Edits to a minibinder against a Piscirickettsia DNA helicase

The target is a DNA helicase from Piscirickettsia, possibly a single domain of it: MSKIKSLKPFVHEITVDVQFSKKQAMHIRKLGQNLDLRVITPKAMVRLGEQLFTAKLISAIDLMSLLQPGFNQNYGEVAAQMGMQLKQPPALMNAIQFYYESWQKKIRQKDVNSQQKLLARREYHLMLALQKSLGLPVDGKMIQAKKTVIEDL

The starting design is a 90-residue minibinder: SYAAIAAILAYILIFVTERERSKDPADKKFADDVINELFEALKAQLKKVTDKKDKKAVKKELKKNVKAGKKKYPSEHLDELLEIIDEYLA

The predicted pose of the binder on its target:
Amino acid sequence: MSKIKSLKPFVHEITVDVQFSKKQAMHIRKLGQNLDLRVITPKAMVRLGEQLFTAKLISAIDLMSLLQPGFNQNYGEVAAQMGMQLKQPPALMNAIQFYYESWQKKIRQKDVNSQQKLLARREYHLMLALQKSLGLPVDGKMIQAKKTVIEDL
Amino acid sequence: SYAAIAAILAYILIFVTERERSKDPADKKFADDVINELFEALKAQLKKVTDKKDKKAVKKELKKNVKAGKKKYPSEHLDELLEIIDEYLA
């Protein structure tokens, strides 16, 4: 059941933990067949996010997190026209490492409030939960090595 | 700070624009569903703005951005968004 009411606790307060039931995880695995969040394009992240939201498996806030890397292909021109600045996404990325590093950066910044820090932590935990649902490892050591290669591109 | 509010507003404006640019009813429905959930998320964040000086500053900044968006893509969603901003930051 993916009614709007089931999303109210998340909208009311940002929770860090992201957990999918066995049934939800099986559905995610079907939607993300052949995807690996450690080696994924921004476009594939957008497609996955749209499918997960349509299936009522994630909230709109979680959708925003999944759209972030691929934003310029589908939404960046509109955002730029409205005076918003969006960074160019990497061509190929380790999404788990990307959100881990984003969270680590924000917890060290003095002008980032607690809600932004909690959201950044949730984004990382969402990647972990999705990767677990895909039946794939989230190895942090391998992730850091891949991140270095991706950033040099 | 109010960066979460700004981020939610940015996504609302983007999805409103995509909704108005789309000719496909399924794409319009997807955008409507996202926008409605983001409205609820925005309301939750606006309730946390309690300082009167902050309310005034946030209200001014949000309405500026929404009105700029309306000039490019008029939408009933943006009219509703202005009402939400006025109500929650009164």
């Amino acid at each position: 059941m993916s009614k709007i009411k089931s999303l109210k606790p998340f909208v009311h307060e940002i929770t860090v933990d992201v957990q999918f039931s066995k049934k939800q995880a099986m559905h995610i695995r079907k939607l993300g067949q052949n995807l690996d969040l450690r080696v994924i394009t921004p476009k594939a992240m957008v497609r996955l996010g749209e499918q997960l939201f349509t299936a009522k498996l994630i909230s709109a806030i979680d959708l925003m997190s999944l759209l972030q890397p691929g934003f310029n292909q589908n939404y960046g021109e509109v955002a730029a026209q409205m005076g918003m600045q969006l960074k160019q996404p990497p061509a190929l990325m380790n999404a788990i490492q990307f959100y881990y590093e984003s969270w680590q950066k924000k917890i060290r910044q003095k002008d980032v409030n607690s809600q932004q820090k909690l959201l950044a932590r949730r984004e990382y935990h969402l990647m972990l939960a999705l990767q677990k649902s895909l039946g794939l490892p989230v190895d942090g050591k391998m992730i850091q090595a891949k991140k270095t290669v991706i950033e040099d591109l | 700070s109010y960066a979460a509010i700004a981020a939610i507003l940015a996504y609302i404006l983007i999805f409103v624009t995509e909704r108005e640019r789309s000719k496909d009813p399924a794409d319009k429905k997807f955008a409507d569903d996202v926008i409605n959930e983001l409205f609820e998320a925005l309301k939750a964040q606006l309730k946390k703005v309690t300082d009167k000086k902050d309310k005034k500053a946030v209200k001014k900044e949000l309405k500026k951005n929404v009105k700029a968006g309306k000039k490019k893509y008029p939408s009933e969603h943006l009219d509703e968004l202005l009402e939400i901003i006025d109500e929650y930051l009164a």

Every structure and every change in binding described here is computed, not measured.

1. Q: E18, in the binder's first helix, has no lasting contact with the target. How should E18R be categorised: affinity-enhancing, affinity-reducing or affinity-neutral? A: Affinity-enhancing in the prediction, and by a wide margin. R18 forms a salt bridge with target E50. The likely reason is that a long, positive side chain pairs with a carboxylate that glutamate could only repel. This variant becomes the working design, the best so far and the base for further edits.

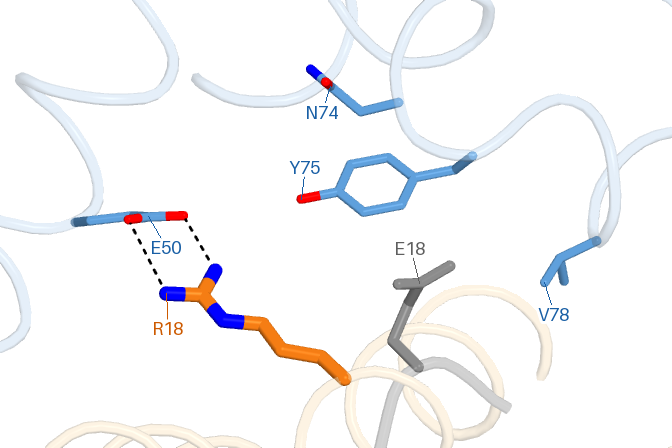
E18R with target E50, N74, Y75 and V78, showing the old side chain in gray, the new one in orange and the target's residues in blue. Throughout, dashed lines are the polar contacts of just the one model drawn; the text follows the consensus of the predictions, so the two can differ.

2. Q: Binder V34, in the second helix, rests against target F53 and L63. How would V34E change the interaction with the target? A: It is predicted to weaken it severely. The variant cannot be placed reliably on the target, so its contacts are unknown. Burying a charge against two nonpolar side chains probably costs too much, since glutamate would shed water without gaining a partner. V34 stays.

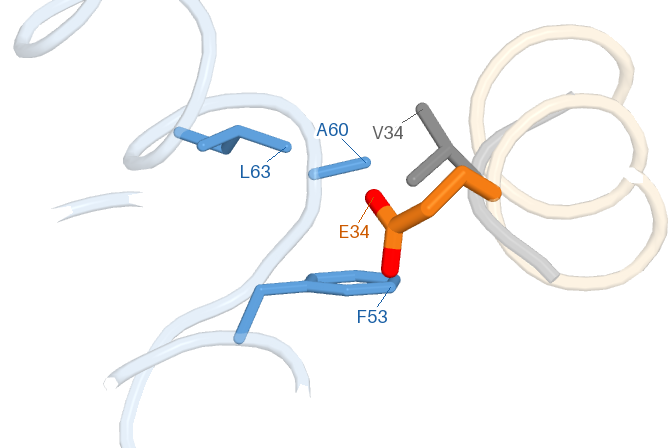
V34E, overlaid on the working design's pose, with target F53, A60 and L63.

3. Q: In the binder's first helix, I14 touches target F71, Y75 and V78. In its second, E37 lies against target F53 and A60 and hydrogen-bonds to the A60 backbone. What do I14M and E37F together do to binding? A: They greatly impair predicted binding, and no dependable bound arrangement emerges. A phenylalanine side chain cannot supply that hydrogen bond, and methionine is more flexible than isoleucine. Either could matter, and the trial does not separate them. Neither edit is kept.

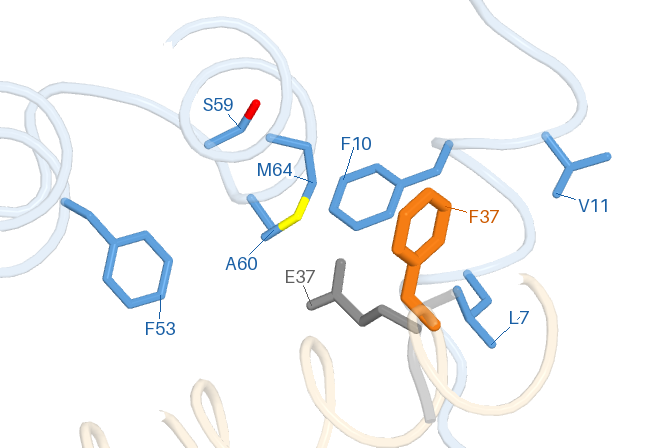
E37F with target residues including F53, S59, A60 and M64.

4. Q: K72, in the binder's third helix, makes a salt bridge with target E77. Is K72Y expected to be affinity-enhancing or affinity-reducing? A: Expected to be reducing. Y72 finds no consistent partner on the target. A neutral ring cannot replace lysine's positive charge, so the lost salt bridge is the likely cause. The working design keeps K72.

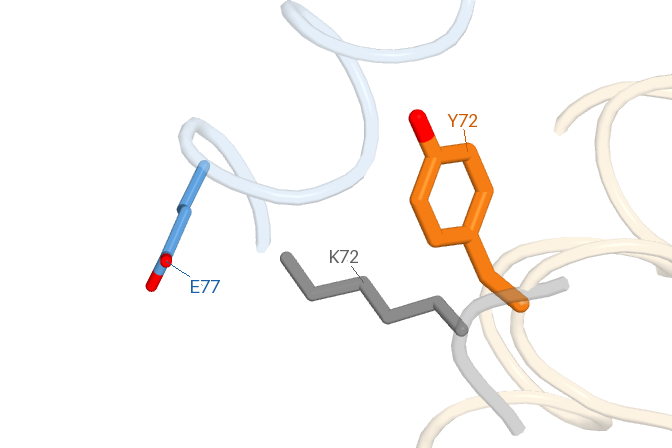
K72Y with target E77.

5. Q: Binder A41, in the second helix, sits against target I61. Does the A41M variant retain less affinity than the working design? A: Yes, it is predicted to retain less. M41 still meets I61, but binder I8 loses contact with target M64, and binder L38 with target A60. This suggests that the longer side chain wedges apart surfaces that alanine lets lie close. A41 stays.

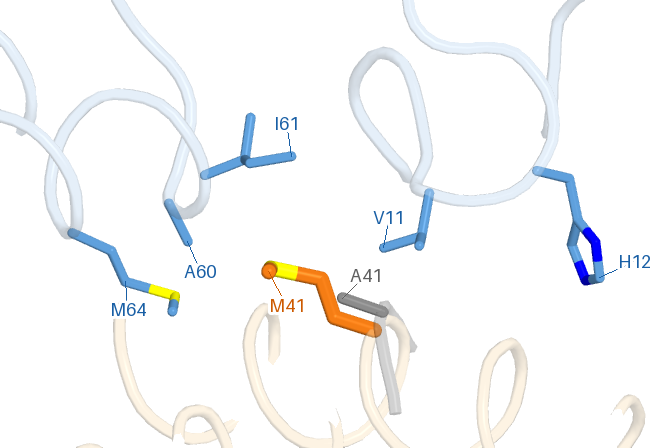
A41M with target V11, H12, A60, I61 and M64.

6. Q: N65, in the binder's third helix, touches target M82 and uses its own backbone to hydrogen-bond with target Q81. Which category fits N65H: enhancing, reducing or neutral? A: About neutral for predicted affinity. H65 keeps the M82 contact, while the hydrogen bond is no longer seen. That bond may contribute little, or the ring may make up for it. The edit is not carried forward.

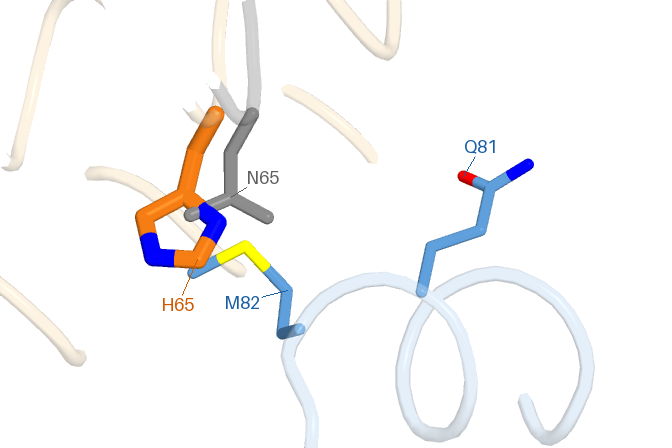
N65H with target Q81 and M82.

7. Q: In the binder's second helix, E37 contacts target F53 and A60 and hydrogen-bonds to the A60 backbone, while its neighbour L38 lies against target A60 and M64. How would E37M and L38Y together change the interaction? A: They would weaken it sharply, according to the prediction, leaving no trustworthy placement of the binder. Methionine gives up the polar contact, and tyrosine may be too bulky for leucine's space. Both variants that replace E37 fare badly, which hints that it matters, but each carries a second edit. The working design is unchanged.

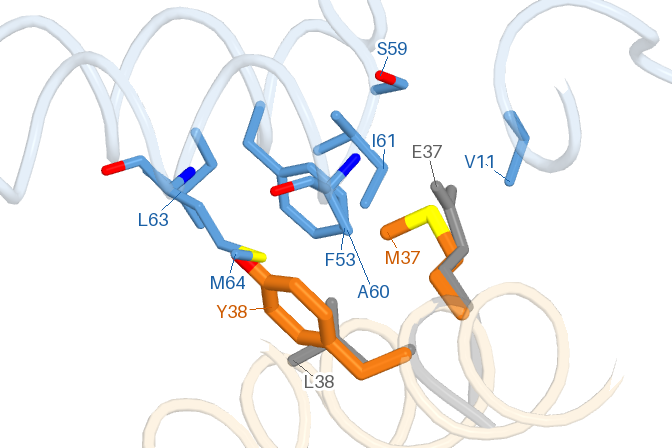
E37M and L38Y, overlaid on the working design's pose, with target residues including F53, A60, I61 and M64.

8. Q: Binder L13, in the first helix, only grazes target V78, Q81 and M82. What does L13F do to binding? A: It impairs modelled binding. F13 settles against M82, but the binder shifts on the target. The rigid ring may fit only by moving the rest of the interface, so a firmer local contact need not help the whole. L13 stays.

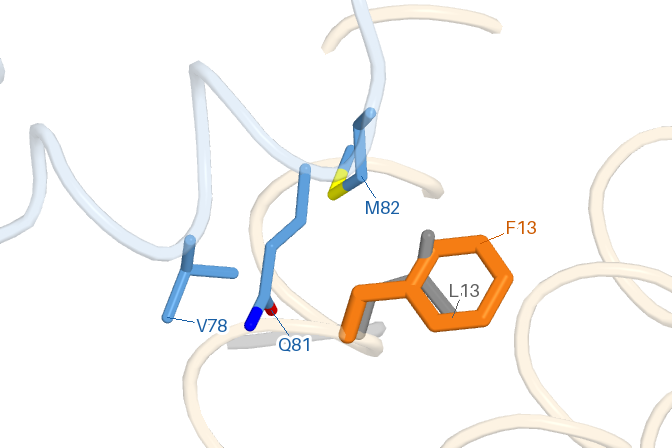
L13F with target V78, Q81 and M82.

9. Q: Y11, in the binder's first helix, nestles against target M64, L67 and F71 and hydrogen-bonds to the M64 backbone. Is Y11S expected to enhance or reduce affinity? A: Expected to reduce it. S11 touches only M64, the hydrogen bond is gone, and the binder changes position. Serine also has a hydroxyl, but it presumably lacks the reach and the broad nonpolar surface that the ring provides. Y11 is retained.

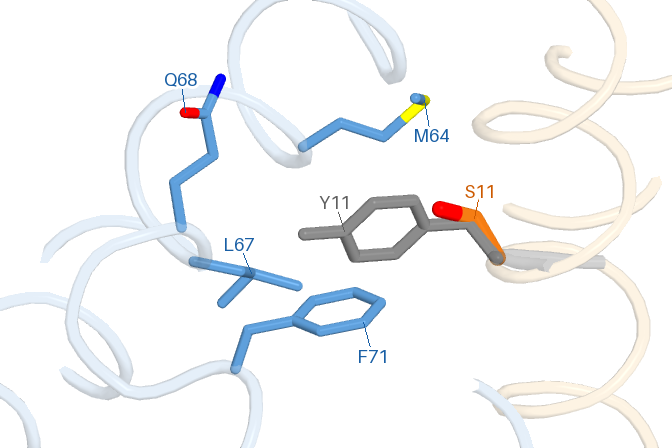
Y11S with target M64, L67, Q68 and F71.

10. Q: A4, near the start of the binder's first helix, makes no persistent contact with the target. Does the A4F variant retain less affinity than the working design? A: No, it is predicted to hold much more. F4 reaches target I14, I61 and L119, and binder Q45 gains a hydrogen bond to target Q115. The ring appears to cover a hydrophobic patch that alanine is too short to reach, shielding it from water. A4F joins E18R in the working design.

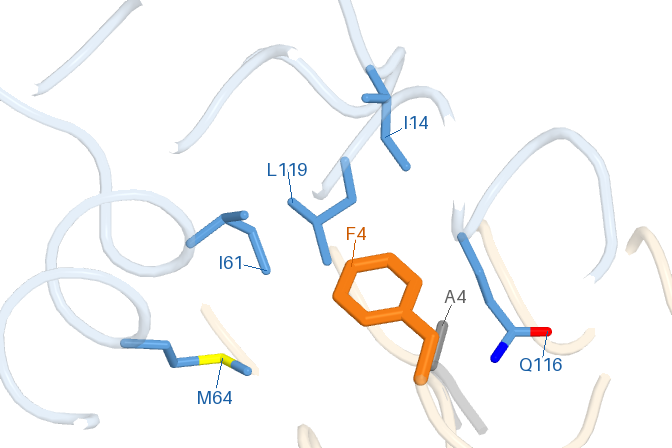
A4F with target I14, I61, M64, Q116 and L119.

11. Q: In the binder's second helix, F30 leans on target E50 and F53, and K48 lightly brushes target E13 and Q115. Taken together, are F30Y and K48H affinity-enhancing, affinity-reducing or affinity-neutral? A: Roughly affinity-neutral, as computed. Y30 keeps both contacts and adds target L63, while H48 has no regular partner. Binder D27 also comes close to target E50, a like charge. The added packing and the repulsion may offset each other, or each may simply be small. Neither edit is adopted.

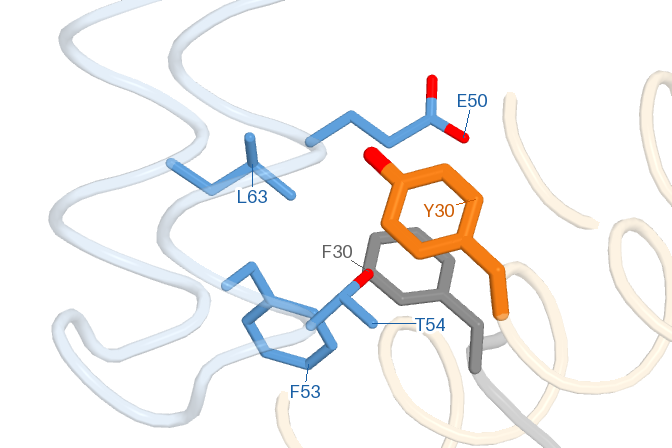
F30Y with target E50, F53, T54 and L63.

12. Q: Binder L9, in the first helix, lies against target M82. How would L9I change the interaction? A: It likely wouldn't, as predicted binding is about the same. I9, which branches closer to the backbone, no longer holds a contact with the target. The L9 contact with M82 therefore seems to carry little weight. The working design keeps leucine.

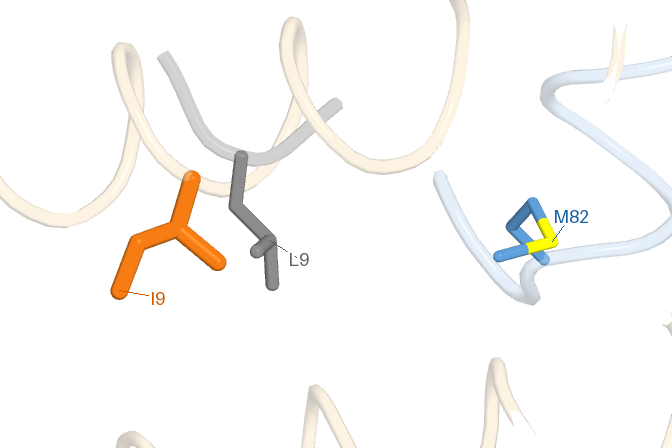
L9I with target M82.

13. Q: In the binder's first helix, A6 only just reaches target M82, and binder I14 rests on target F71, Y75 and V78. What do A6F and I14A together do to binding? A: They enhance predicted binding. F6 sits against M82, while A14 keeps F71 and Y75 but lets go of V78. Elsewhere, binder Y11 gains a hydrogen bond to the backbone of target Q68, and binder R21 a salt bridge with target E77. Adding bulk at one point and trimming it at another may seat the helix better, though neither edit can be credited alone. Both enter the working design.

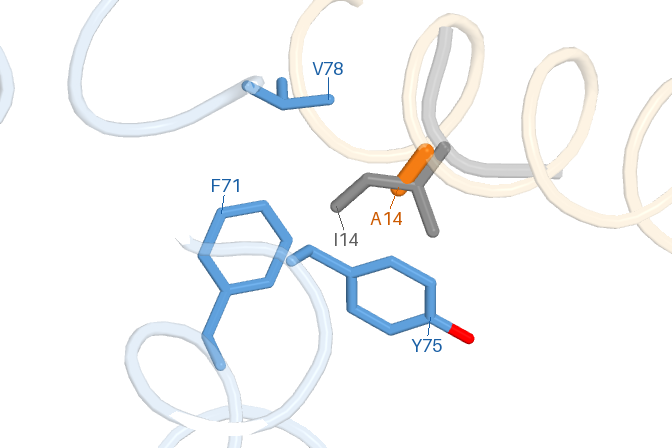
I14A with target F71, Y75 and V78.

14. Q: A68, in the binder's third helix, makes only glancing contact with target Q81. Is A68T expected to be affinity-enhancing or affinity-reducing? A: Expected to be neither. T68 makes fuller contact with Q81, but resting against a flexible, polar residue probably buries too little nonpolar surface to count. A68 stays.

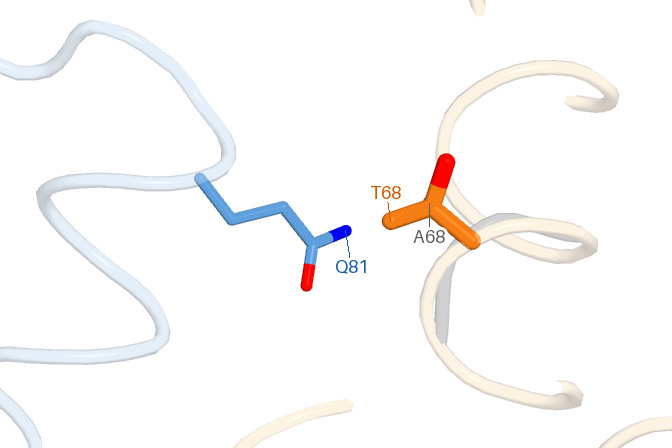
A68T with target Q81.

15. Q: Binder Y11 now hydrogen-bonds to the backbones of target M64 and Q68, with its ring against target M64, L67 and F71. Does the Y11W variant retain less affinity than the working design? A: Yes, its predicted affinity is lower. W11 touches target I61, M64 and F71, but loses L67 and both hydrogen bonds. An aromatic ring alone is apparently not enough: tryptophan has a different shape and puts its hydrogen-bond donor in a different place. The edit is dropped.

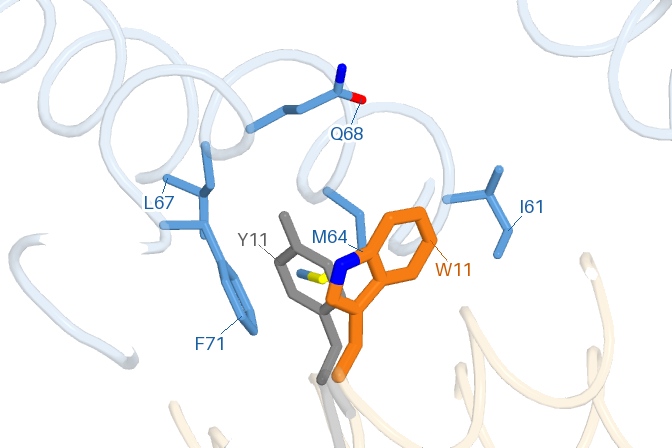
Y11W with target I61, M64, L67, Q68 and F71.

16. Q: Back in the third helix, binder A68 still just skims target Q81. How should A68Q be categorised: enhancing, reducing or neutral? A: Essentially neutral for computed affinity. Binder Q68 lies against Q81, as threonine does. Two side chains of different lengths make this contact without a clear benefit, which suggests a tolerant position at the rim of the interface. Alanine remains.

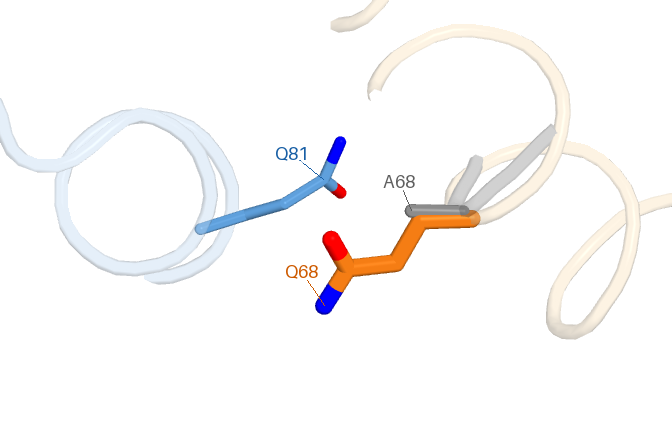
A68Q with target Q81.

17. Q: In the first helix, binder Y11 still contacts target M64, L67 and F71 and hydrogen-bonds to the target backbone at M64 and Q68. How would Y11R change the interaction? A: It is predicted to weaken it greatly. R11 touches M64 and F71, but the L67 contact and both hydrogen bonds disappear, as does the bond from binder Q45 to target Q115. Serine and tryptophan also lose L67 and the backbone bonding. Arginine additionally brings a charge into a largely nonpolar site, which may explain the larger loss. Y11 stays.

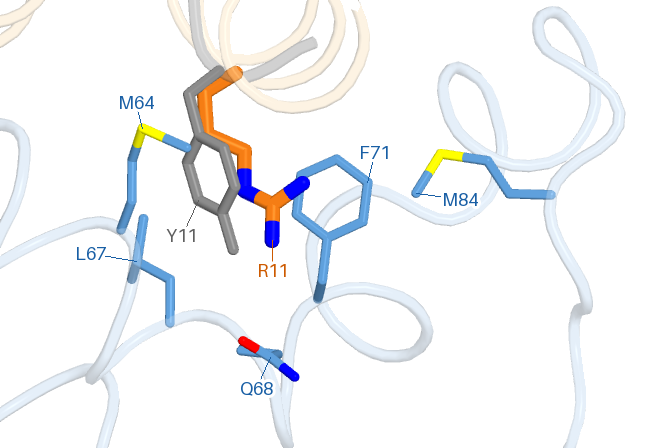
Y11R with target M64, L67, Q68, F71 and M84.

The best design overall comes from trial 13, carries A4F, A6F, I14A and E18R, and is predicted to bind far better than the start, with a confidently modelled interface: SYAFIFAILAYILAFVTRRERSKDPADKKFADDVINELFEALKAQLKKVTDKKDKKAVKKELKKNVKAGKKKYPSEHLDELLEIIDEYLA

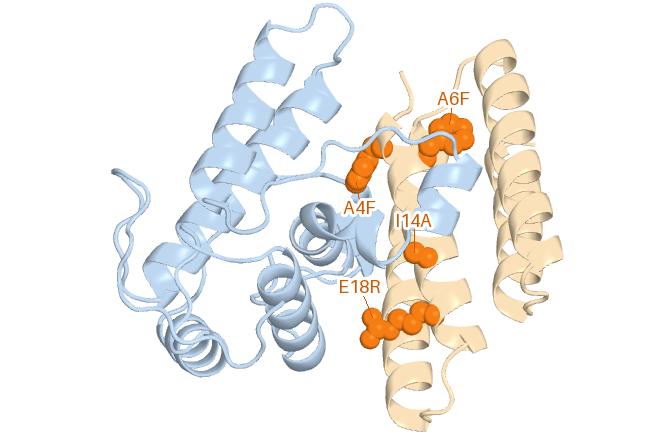
The whole final complex, with the target in pale blue, the binder in pale orange and the side chains that differ from the start as orange spheres.

What, then, does this target want from a binder? The predictions favor nonpolar side chains on the binder's first two helices, covering the target surface around F53, I61, M64, L67 and F71. Binder position 4 does much better with phenylalanine than with alanine, reaching target I14, I61 and L119. Position 11 favors tyrosine over every replacement tried, probably because it combines ring packing with hydrogen bonds to the target backbone. Phenylalanine at 6 and alanine at 14 are favored as a pair. On the second helix, the predictions support nonpolar valine at 34 and small alanine at 41. Binder E37 and L38 also look worth keeping, though that evidence comes only from paired edits.

Around this core, the predictions favor positive side chains facing the target's glutamates: binder R18 for target E50, and binder K72 for target E77, which binder R21 also reaches. The edits tried at binder positions 9, 65 and 68, and at 30 and 48 together, make little difference. What the predictions advise against is charge in the nonpolar sites at binder positions 11 and 34, extra bulk at 13 and 41, and giving up the salt bridge at 72.